A binder for this site had to suit acidic and nonpolar side chains lying close together. The target, a DUF1902 domain-containing protein from Candidatus Kaiserbacteria, presented a helical surface mixing carboxylates with hydrocarbon, next to a strand offering backbone hydrogen bonds. Covering nonpolar groups is generally favorable, whereas burying a carboxylate without a polar partner is costly. All structures and binding effects described here were computed by a structure prediction model, not measured at the bench.

Target sequence: MNTFEKGTVKILLYKDTESGVWYGSALEFNLTVDGDDREVVFLELSRAIKDYIVSAREIGSAALLNQEADPDLLALWYAHSENRALATPSPYTPYLAGTESIAHG

Starting antibody Fv: VH: EVQLVESGGGLVQPGGSLRLSCAASGYTFSIFYTHWVRQAPGKGLEWVGYNRVYGSTINYNEKFKGRFTISSDKSKNTAYLQMNSLRAEDTAVYYCSRSFLEILPTYWGQGTLVTVSS VL: DIQMTQSPSSLSASVGDRVTITCRASQAIDDELAWYQQKPGKAPKLLIYSASSLFTGVPSRFSGSGSGTDFTLTISSLQPEDFATYYCQELYSLPITFGQGTKVEIK

The two are predicted to dock like this:
């Protein structure tokens, strides 16, 4: 699975449909950031992923890079990436479902 | 580079109030715990509490609950410690510390001195 | 709350000596213990976490051992820059508690 120098993490950029708040999540890290501006949230998520990987390396825990994802977010990720509807409605509107590479340096 | 800079310490009379600041840089402030730890002159370390912006998590050492309030401002990457009803025994250097795990203060600021005396 | 008791309270040693500091928890805490170094006028620095895991950038002359209630920090060959006070901290529960400290003085 993921190491400190190699792997990928699923990323999801989404909005709470009722509140309008934006979220960015790294699924196998169970890491989420939020904000009012979609582009700022995406930038913050990118920075948070780097900080998270560095911190996991500092304490020698590859397990923190290979957590079980929230099943509702994972379902939303697959549905959006495959252009499919969910079996049940989500309170979130997805905008981006992609991956981020784990690389040393 | 991870940096934390405490400020706001000084001389205050018993019964007074003071707000300490912890300005953070070089990391994503919102996803790390910020701890407050104090050290009375010539004494050991005493945990005050922590918070984290992500998850809106706050915990206090019960010894200080009701007199001390921890908060933060994500837009300024700054944590705060509001201290009320100060007593002489609150005289200490106050540190803030970044923690990736909930209970492992890892990177520390240089501290700010609070002196409570008449 | 967990009480952390360090011994000795202070010690004097020469450069090159092997130095051992102990920490006892009032209850079993598995391997959930950290060690910090603090030099006069400076903030603490993390040395060891999870009883024996060396934090990044810490010299290999520092080592930790123990589990349950009894833990040891060892400096295999004391250097002049190791003059400091050392604290243990349990990572087991809230509130976070520290030992009272061990001051290491260079002869």
């Amino acid at each position: 699975m993921n190491t400190f120098e190699k792997g990928t993490v699923k990323i999801l950029l989404y909005k709470d449909t009722e509140s309008g708040v934006w979220y960015g999540s790294a699924l196998e890290f169970n890491l989420t950031v939020d904000g009012d501006d979609r582009e700022v949230v995406f930038l913050e998520l990118s920075r948070a992923i780097k900080d998270y990987i560095v911190s996991a390396r500092e304490i020698g825990s590859a397990a923190l890079l290979n957590q079980e994802a929230d099943p509702d977010l994972l379902a939303l990720w697959y549905a959006h990436s495959e252009n499919r509807a969910l079996a049940t409605p989500s309170p979130y509107t997805p905008y981006l479902a992609g991956t981020e590479s784990i690389a040393h340096g | 580079e991870v940096q934390l800079v405490e400020s706001g310490g000084g001389l205050v009379q018993p019964g007074g109030s003071l707000r300490l600041s912890c300005a953070a840089s070089g990391y994503t402030f919102s996803i790390f715990y910020t701890h407050w730890v104090r050290q009375a002159p010539g004494k050991g370390l005493e945990w005050v509490g922590y918070n984290r912006v992500y998850g809106s998590t706050i915990n206090y050492n019960e010894k200080f609950k009701g007199r001390f309030t921890i908060s933060s401002d994500k837009s300024k990457n700054t944590a705060y410690l509001q201290m009320n009803s100060l007593r002489a025994e609150d005289t200490a250097v106050y540190y803030c510390s970044r923690s990736f795990l909930e209970i492992l203060p890892t990177y520390w600021g240089q501290g700010t001195l609070v002196t409570v005396s008449s | 709350d967990i009480q952390m008791t360090q011994s000795p309270s202070s010690l004097s040693a020469s450069v090159g000596d092997r130095v051992t500091i102990t920490c006892r928890a009032s209850q079993a805490i598995d391997d959930e213990l950290a060690w910090y170094q603090q030099k006069p006028g400076k903030a603490p620095k993390l040395l060891i976490y999870s009883a024996s895991s060396l934090f990044t950038g810490v010299p290999s002359r520092f080592s930790g051992s123990g589990s349950g209630t009894d833990f040891t920090l060892t400096i295999s060959s004391l250097q002049p820059e190791d003059f400091a006070t050392y604290y243990c901290q349990e990572l087991y529960s809230l509130p976070i508690t520290f030992g009272q400290g061990t001051k290491v003085e260079i002869k």

Residues were numbered sequentially along each chain, without an antibody numbering scheme. Each candidate was compared with the template, the best design up to that point and the one on which its swaps were made.

The first candidate combined heavy-chain T28S and E102I, and was predicted to be severely damaging. In the template, Thr28 of CDR-H1 rested against target Ala48 and hydrogen-bonded to Asp51, while Glu102 had no consistent partner. Serine kept the hydroxyl but lacked a methyl group, and isoleucine removed a charge from CDR-H3. The candidate could not be placed reliably, so contacts could not explain the loss.

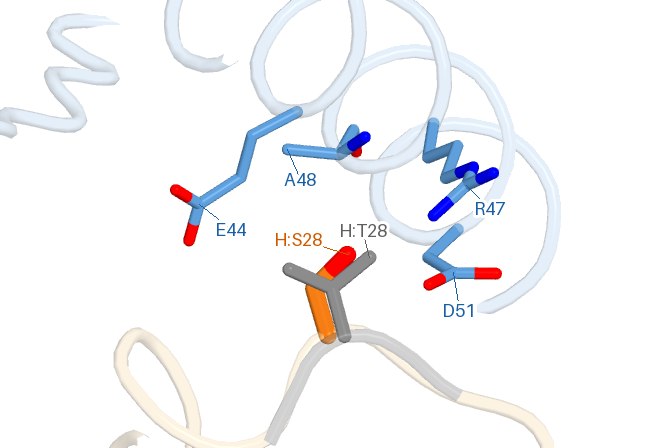
Heavy-chain T28S is overlaid on the template pose near target Glu44, Arg47, Ala48 and Asp51, with the old side chain gray, the new one orange and target residues blue. Dashes in these pictures mark polar contacts in a single prediction; the text follows the consensus of the predictions, so the two can differ.

Heavy-chain S30M with Y107Q was predicted to destabilize the complex. Ser30 had hydrogen-bonded to target Glu44, and Tyr107 had both lain against Glu58 and hydrogen-bonded to it. Methionine has no hydroxyl to offer a carboxylate, and glutamine has no ring for packing. Either deficit might have mattered, but the new binding geometry was uncertain.

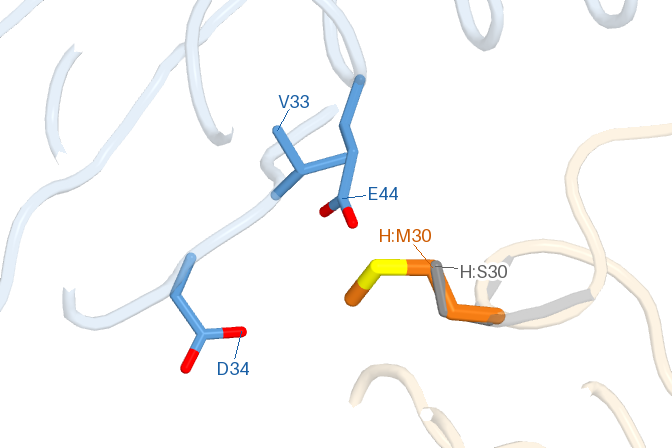
Heavy-chain S30M is shown with target Val33, Asp34 and Glu44.

Pairing heavy-chain L101R with Y107Q was predicted to be strongly damaging. Leu101 had leaned on target Ile59, a nonpolar neighbor poorly matched to a charged guanidinium group. No dependable pose emerged, although the steeper decline than with S30M suggested that arginine added a penalty of its own.

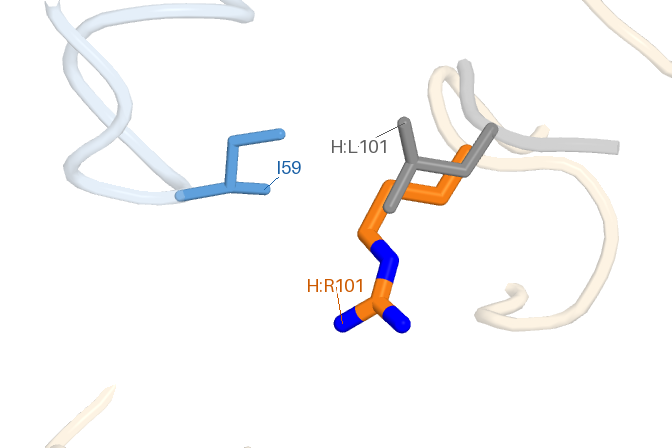
Heavy-chain L101R is shown beside target Ile59.

For heavy-chain I31F and R98H, the prediction was a destabilized complex. Ile31 had sat against target Leu31 and Ala48, and Arg98 had formed a salt bridge with Glu58. A rigid ring might have crowded the former site, and the shorter, mostly neutral histidine was a poor substitute for arginine. Without a trustworthy pose, both explanations remained conjecture.

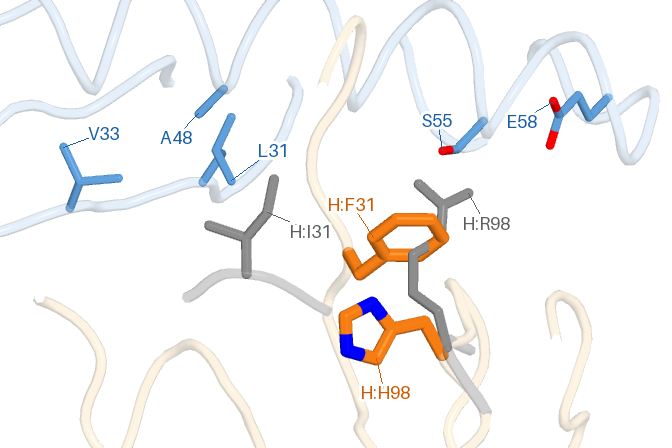
Heavy-chain I31F and R98H are overlaid on the template pose with target Leu31, Val33, Ala48, Ser55 and Glu58.

Heavy-chain F100L together with light-chain Y49I was predicted to be advantageous. Phe100 had spanned target Tyr52, Ser55, Ala56, Ile59 and Leu64, whereas leucine reached only Tyr52 and Ser55, and neighboring Leu101 now met Leu64. On the light chain, Ile49 kept the packing on target Ile59 but gave up the tyrosine's hydrogen bond to its backbone. Smaller aliphatic side chains perhaps fitted this nonpolar patch more comfortably, and the candidate became the template.

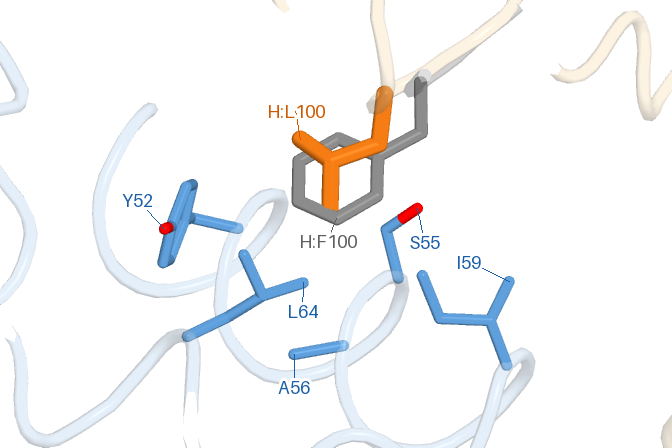
Heavy-chain F100L is shown among target Tyr52, Ser55, Ala56, Ile59 and Leu64.

The next candidate, heavy-chain F32L with light-chain F55L, was predicted to destabilize the complex greatly. The antibody adopted a different pose. Heavy-chain position 32 moved from target Asp51 and Ser55 to Leu31, Ala48 and Tyr52, and light-chain position 55 moved from Glu58 to Ile59. Both leucines thus found more hydrophobic neighbors, but one or both of the flat rings had apparently helped to hold the original orientation.

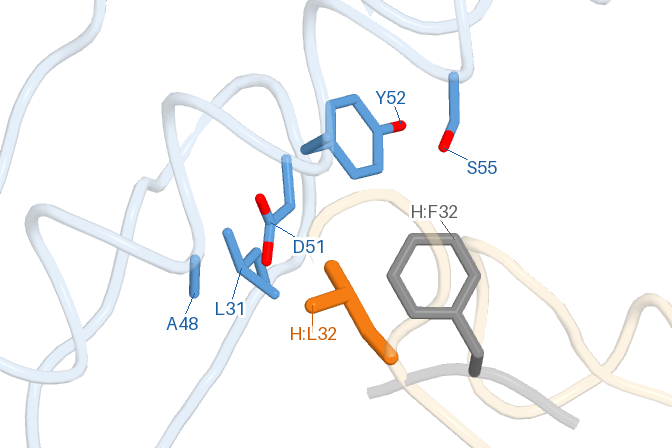
Heavy-chain F32L is shown with target Leu31, Ala48, Asp51, Tyr52 and Ser55.

Heavy-chain T28S and L100F together were predicted to be damaging. Ser28 reproduced the threonine's contacts with target Ala48 and Asp51. The restored Phe100 extended beyond Tyr52 and Ser55 to Ile59 and Leu64, while Leu101 lost its hold on Leu64. The ring may therefore have competed with its own neighbor for this surface, although a cost from the missing threonine methyl could not be excluded.

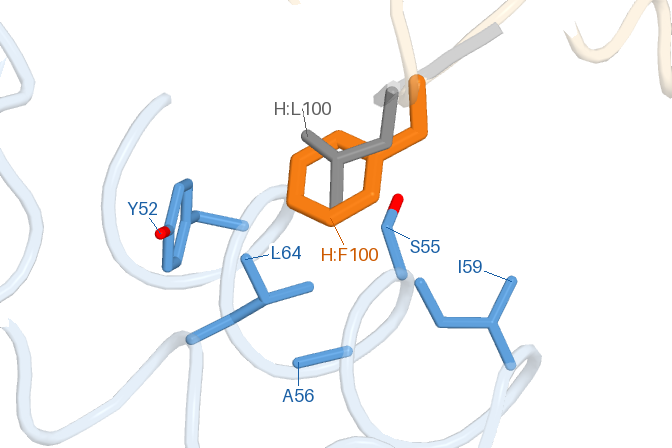
Heavy-chain L100F is shown against target Tyr52, Ser55, Ala56, Ile59 and Leu64.

With heavy-chain Y54F and T106E, the complex was predicted to be stabilized. Phe54 in CDR-H2 lay on target Thr32 just as tyrosine had, suggesting that the phenolic hydroxyl was dispensable. Thr106 had made no lasting contact, and the longer glutamate grazed target Ser55 and Ile59. These small differences did not clearly account for the gain. Both swaps were carried forward.

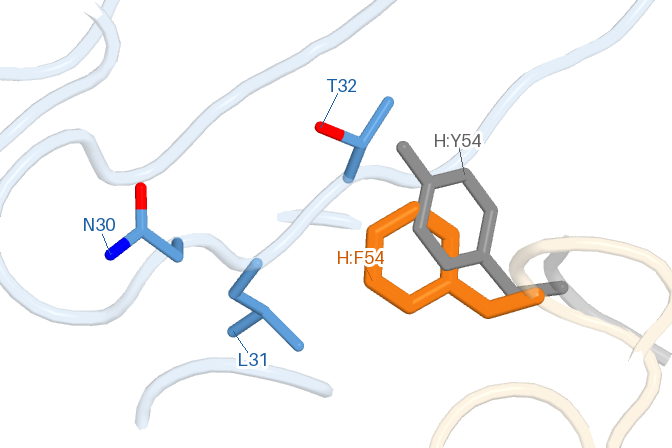
Heavy-chain Y54F is shown beside target Asn30, Leu31 and Thr32.

Combining heavy-chain F54S with light-chain F55Y was predicted to be advantageous. Ser54 exchanged ring packing on target Thr32 for a hydrogen bond to its backbone. Light-chain Tyr55 stayed against target Glu58 and added a hydrogen bond to it. Elsewhere on the heavy chain, Ser30 recovered its bond to Glu44, which had lapsed, while Arg98 lost one it had acquired to Ser55. Each new hydroxyl plausibly satisfied a polar group that phenylalanine could only cover, and this design became the template.

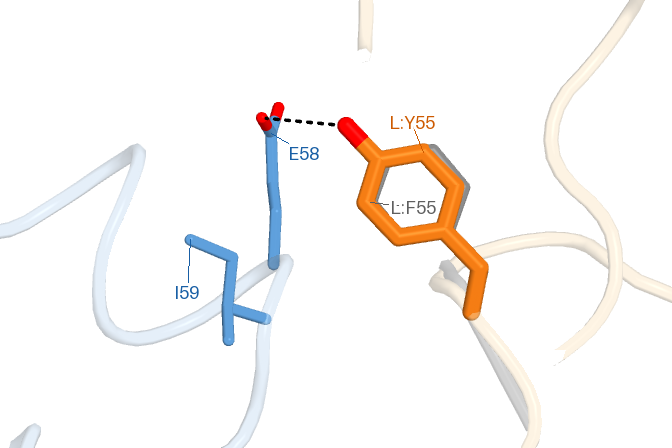
Light-chain F55Y is shown with target Glu58 and Ile59.

A large destabilization was predicted for heavy-chain S30L with I31Y. Leucine could not replace the serine's hydrogen bond to target Glu44, and tyrosine demanded more room than isoleucine against Leu31 and Ala48. Added bulk at adjacent positions may have kept CDR-H1 from seating, though the model found no convincing placement to confirm this.

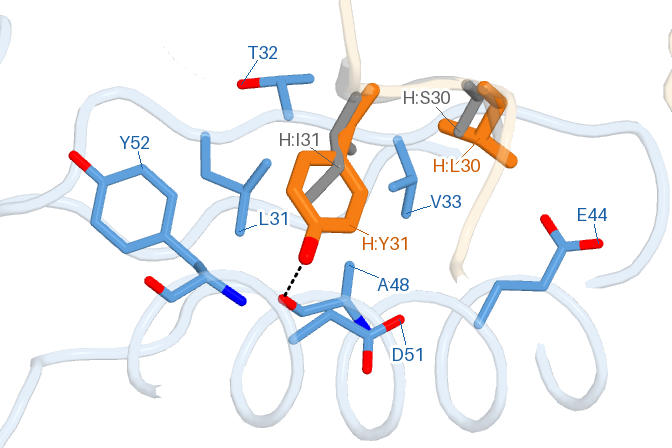
Heavy-chain I31Y and S30L are shown with target Leu31, Thr32, Val33, Glu44, Ala48, Asp51 and Tyr52.

Heavy-chain S30E and E106R were likewise predicted to be highly damaging. Glutamate at position 30 put a negative charge where serine had bonded to target Glu44, inviting repulsion. Arginine reversed the charge of Glu106, which in the template lay against target Ile59. The binding mode was left unresolved, and any attraction to nearby target Glu58 evidently did not rescue the pair.

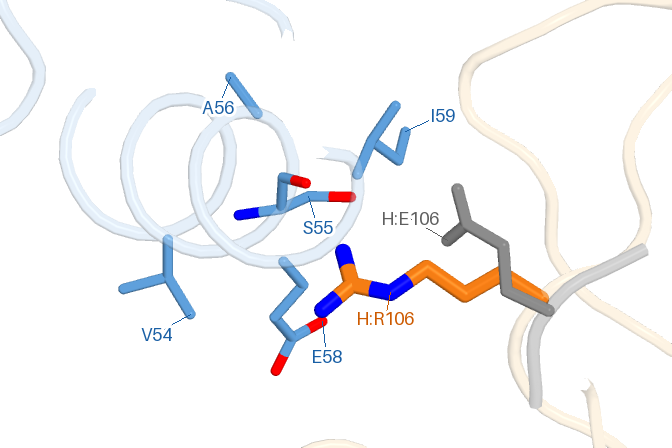
Heavy-chain E106R is overlaid on the template pose near target Val54, Ser55, Ala56, Glu58 and Ile59.

Light-chain I49Y and Y55F, both returns to starting residues, were predicted to destabilize the complex markedly. Tyr49 still touched target Ile59 and added hydrogen bonds to the backbone of Ile59 and Gly60. Phe55 lay against Glu58 and Ile59 but could no longer hydrogen-bond to the carboxylate. Heavy-chain Arg98 also gained a bond to Ser55, and Leu100 reached Ala56. These additions did not explain the outcome, which more likely reflected the lost hydroxyl at position 55, the bulk at position 49, or both.

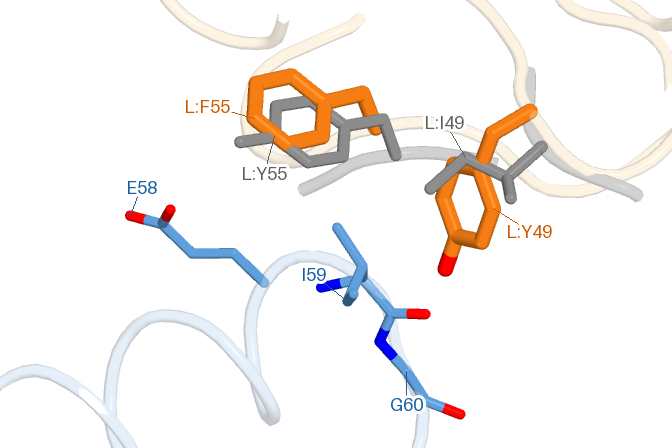
Light-chain I49Y and Y55F are shown with target Glu58, Ile59 and Gly60.

Heavy-chain Y107I with light-chain T56K was predicted to be very damaging. Lys56 preserved the threonine's packing on target Glu58 and added a salt bridge, but Ile107 lost touch with the target, forfeiting the tyrosine's packing and hydrogen bond at Glu58. An ion pair on a flexible side chain appeared to be poor compensation for a ring that both covered and bonded the glutamate.

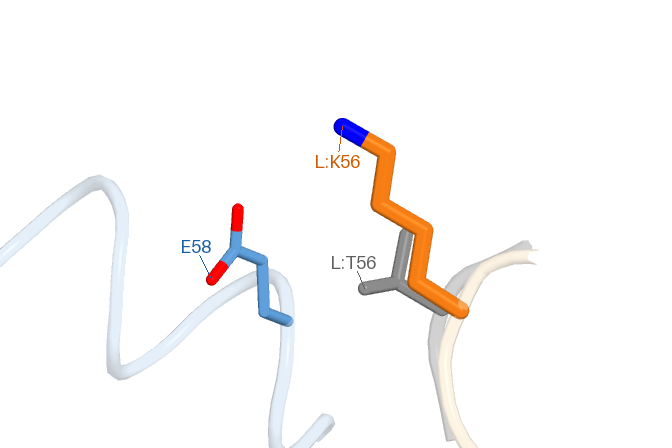
Light-chain T56K is shown next to target Glu58.

Heavy-chain L101F and E106T were predicted to destabilize the complex severely. Leu101 had covered target Ile59 and Leu64, and Glu106 had also rested on Ile59, yet neither replacement held a persistent contact. Phenylalanine was perhaps the wrong shape and threonine too short, leaving the nonpolar patch less well enclosed.

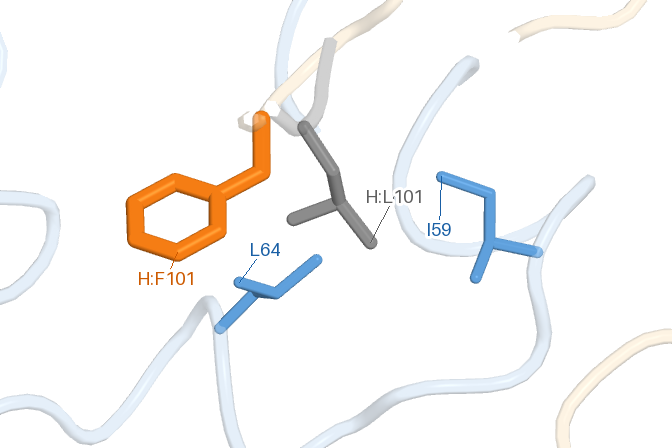
Heavy-chain L101F is shown near target Ile59 and Leu64.

The candidate carrying heavy-chain S54Q and I103K was predicted to stabilize the complex. Where serine had bonded to the backbone of target Thr32, glutamine reached the backbone of Asn30 and lay along Leu31 and Thr32. Heavy-chain Arg98 regained its bond to Ser55, and Ser30 lost its bond to Glu44. Glutamine seemed to unite the packing and hydrogen bonding previously offered separately at position 54. Position 103 engaged the target neither before nor after, although lysine could have helped indirectly. Both swaps entered the template.

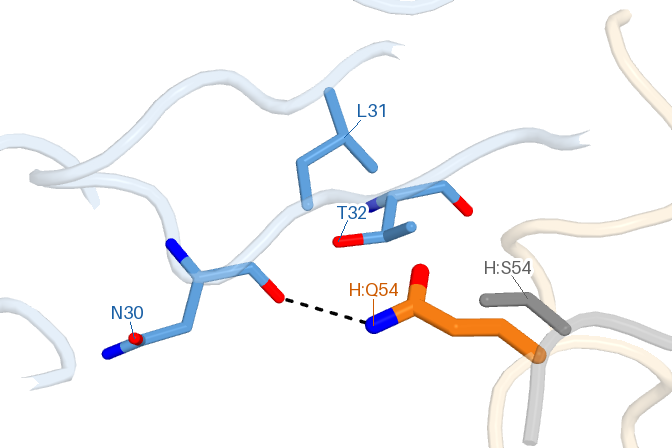
Heavy-chain S54Q is shown along target Asn30, Leu31 and Thr32.

Heavy-chain F32V with light-chain T56L was predicted to be heavily damaging. Valine lacked the broad face that Phe32 had laid over target Asp51 and Ser55, and leucine put a larger, wholly nonpolar group where Thr56 had met Glu58. No credible pose was obtained, so the cause remained uncertain.

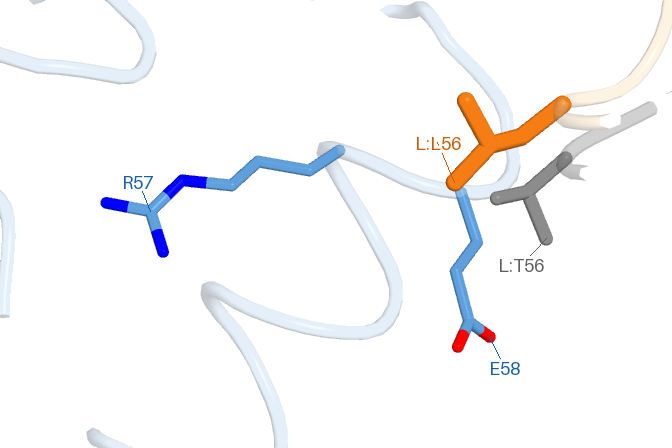
Light-chain T56L is shown with target Arg57 and Glu58.

The best design overall was therefore the template established by S54Q and I103K. It differed from the start by heavy-chain Y54Q, F100L, I103K and T106E and light-chain Y49I and F55Y, and was predicted to form a far more stable complex with a confidently modelled interface. In that model, heavy-chain Arg98 bonded to target Ser55 instead of bridging to Glu58, and light-chain Tyr55 retained only its packing on Glu58. Heavy-chain Glu106 also lay close to Glu58, a possible electrostatic liability.

Final design: VH: EVQLVESGGGLVQPGGSLRLSCAASGYTFSIFYTHWVRQAPGKGLEWVGYNRVQGSTINYNEKFKGRFTISSDKSKNTAYLQMNSLRAEDTAVYYCSRSLLEKLPEYWGQGTLVTVSS VL: DIQMTQSPSSLSASVGDRVTITCRASQAIDDELAWYQQKPGKAPKLLIISASSLYTGVPSRFSGSGSGTDFTLTISSLQPEDFATYYCQELYSLPITFGQGTKVEIK

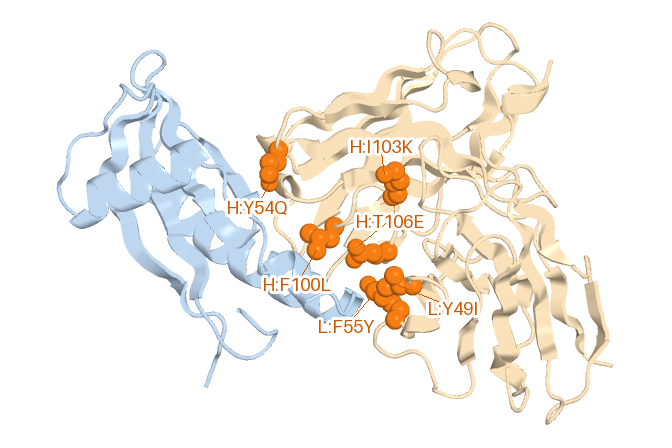
The whole final complex is shown with the target pale blue, the binder pale orange and side chains that differ from the start as orange spheres.

Because swaps always came in pairs, the preferences at individual positions remained inferences. Around target Tyr52, Ile59 and Leu64, the predictions favored moderately sized aliphatic side chains, namely heavy-chain Leu100 and Leu101 and light-chain Ile49, with heavy-chain Glu106 alongside. At target Glu58 they favored hydroxyl-bearing residues: heavy-chain Tyr107 and light-chain Tyr55 and Thr56. Along the target strand, they preferred a polar side chain at heavy-chain position 54 that could both pack and bond to the backbone, while heavy-chain Lys74, never varied, bonded to the Asp34 backbone and paired with Glu44. Against the helix bearing Ala48, Asp51 and Ser55, they favored keeping heavy-chain Thr28, a small Ser30, Ile31, aromatic Phe32 and Arg98. On the heavy chain, they disfavored bulk or negative charge at position 30, rings at 31 and 101, arginine at 101 or 106, and loss of the rings at 32 and 107. Extra hydrogen bonds or a new salt bridge did not by themselves ensure better predicted binding.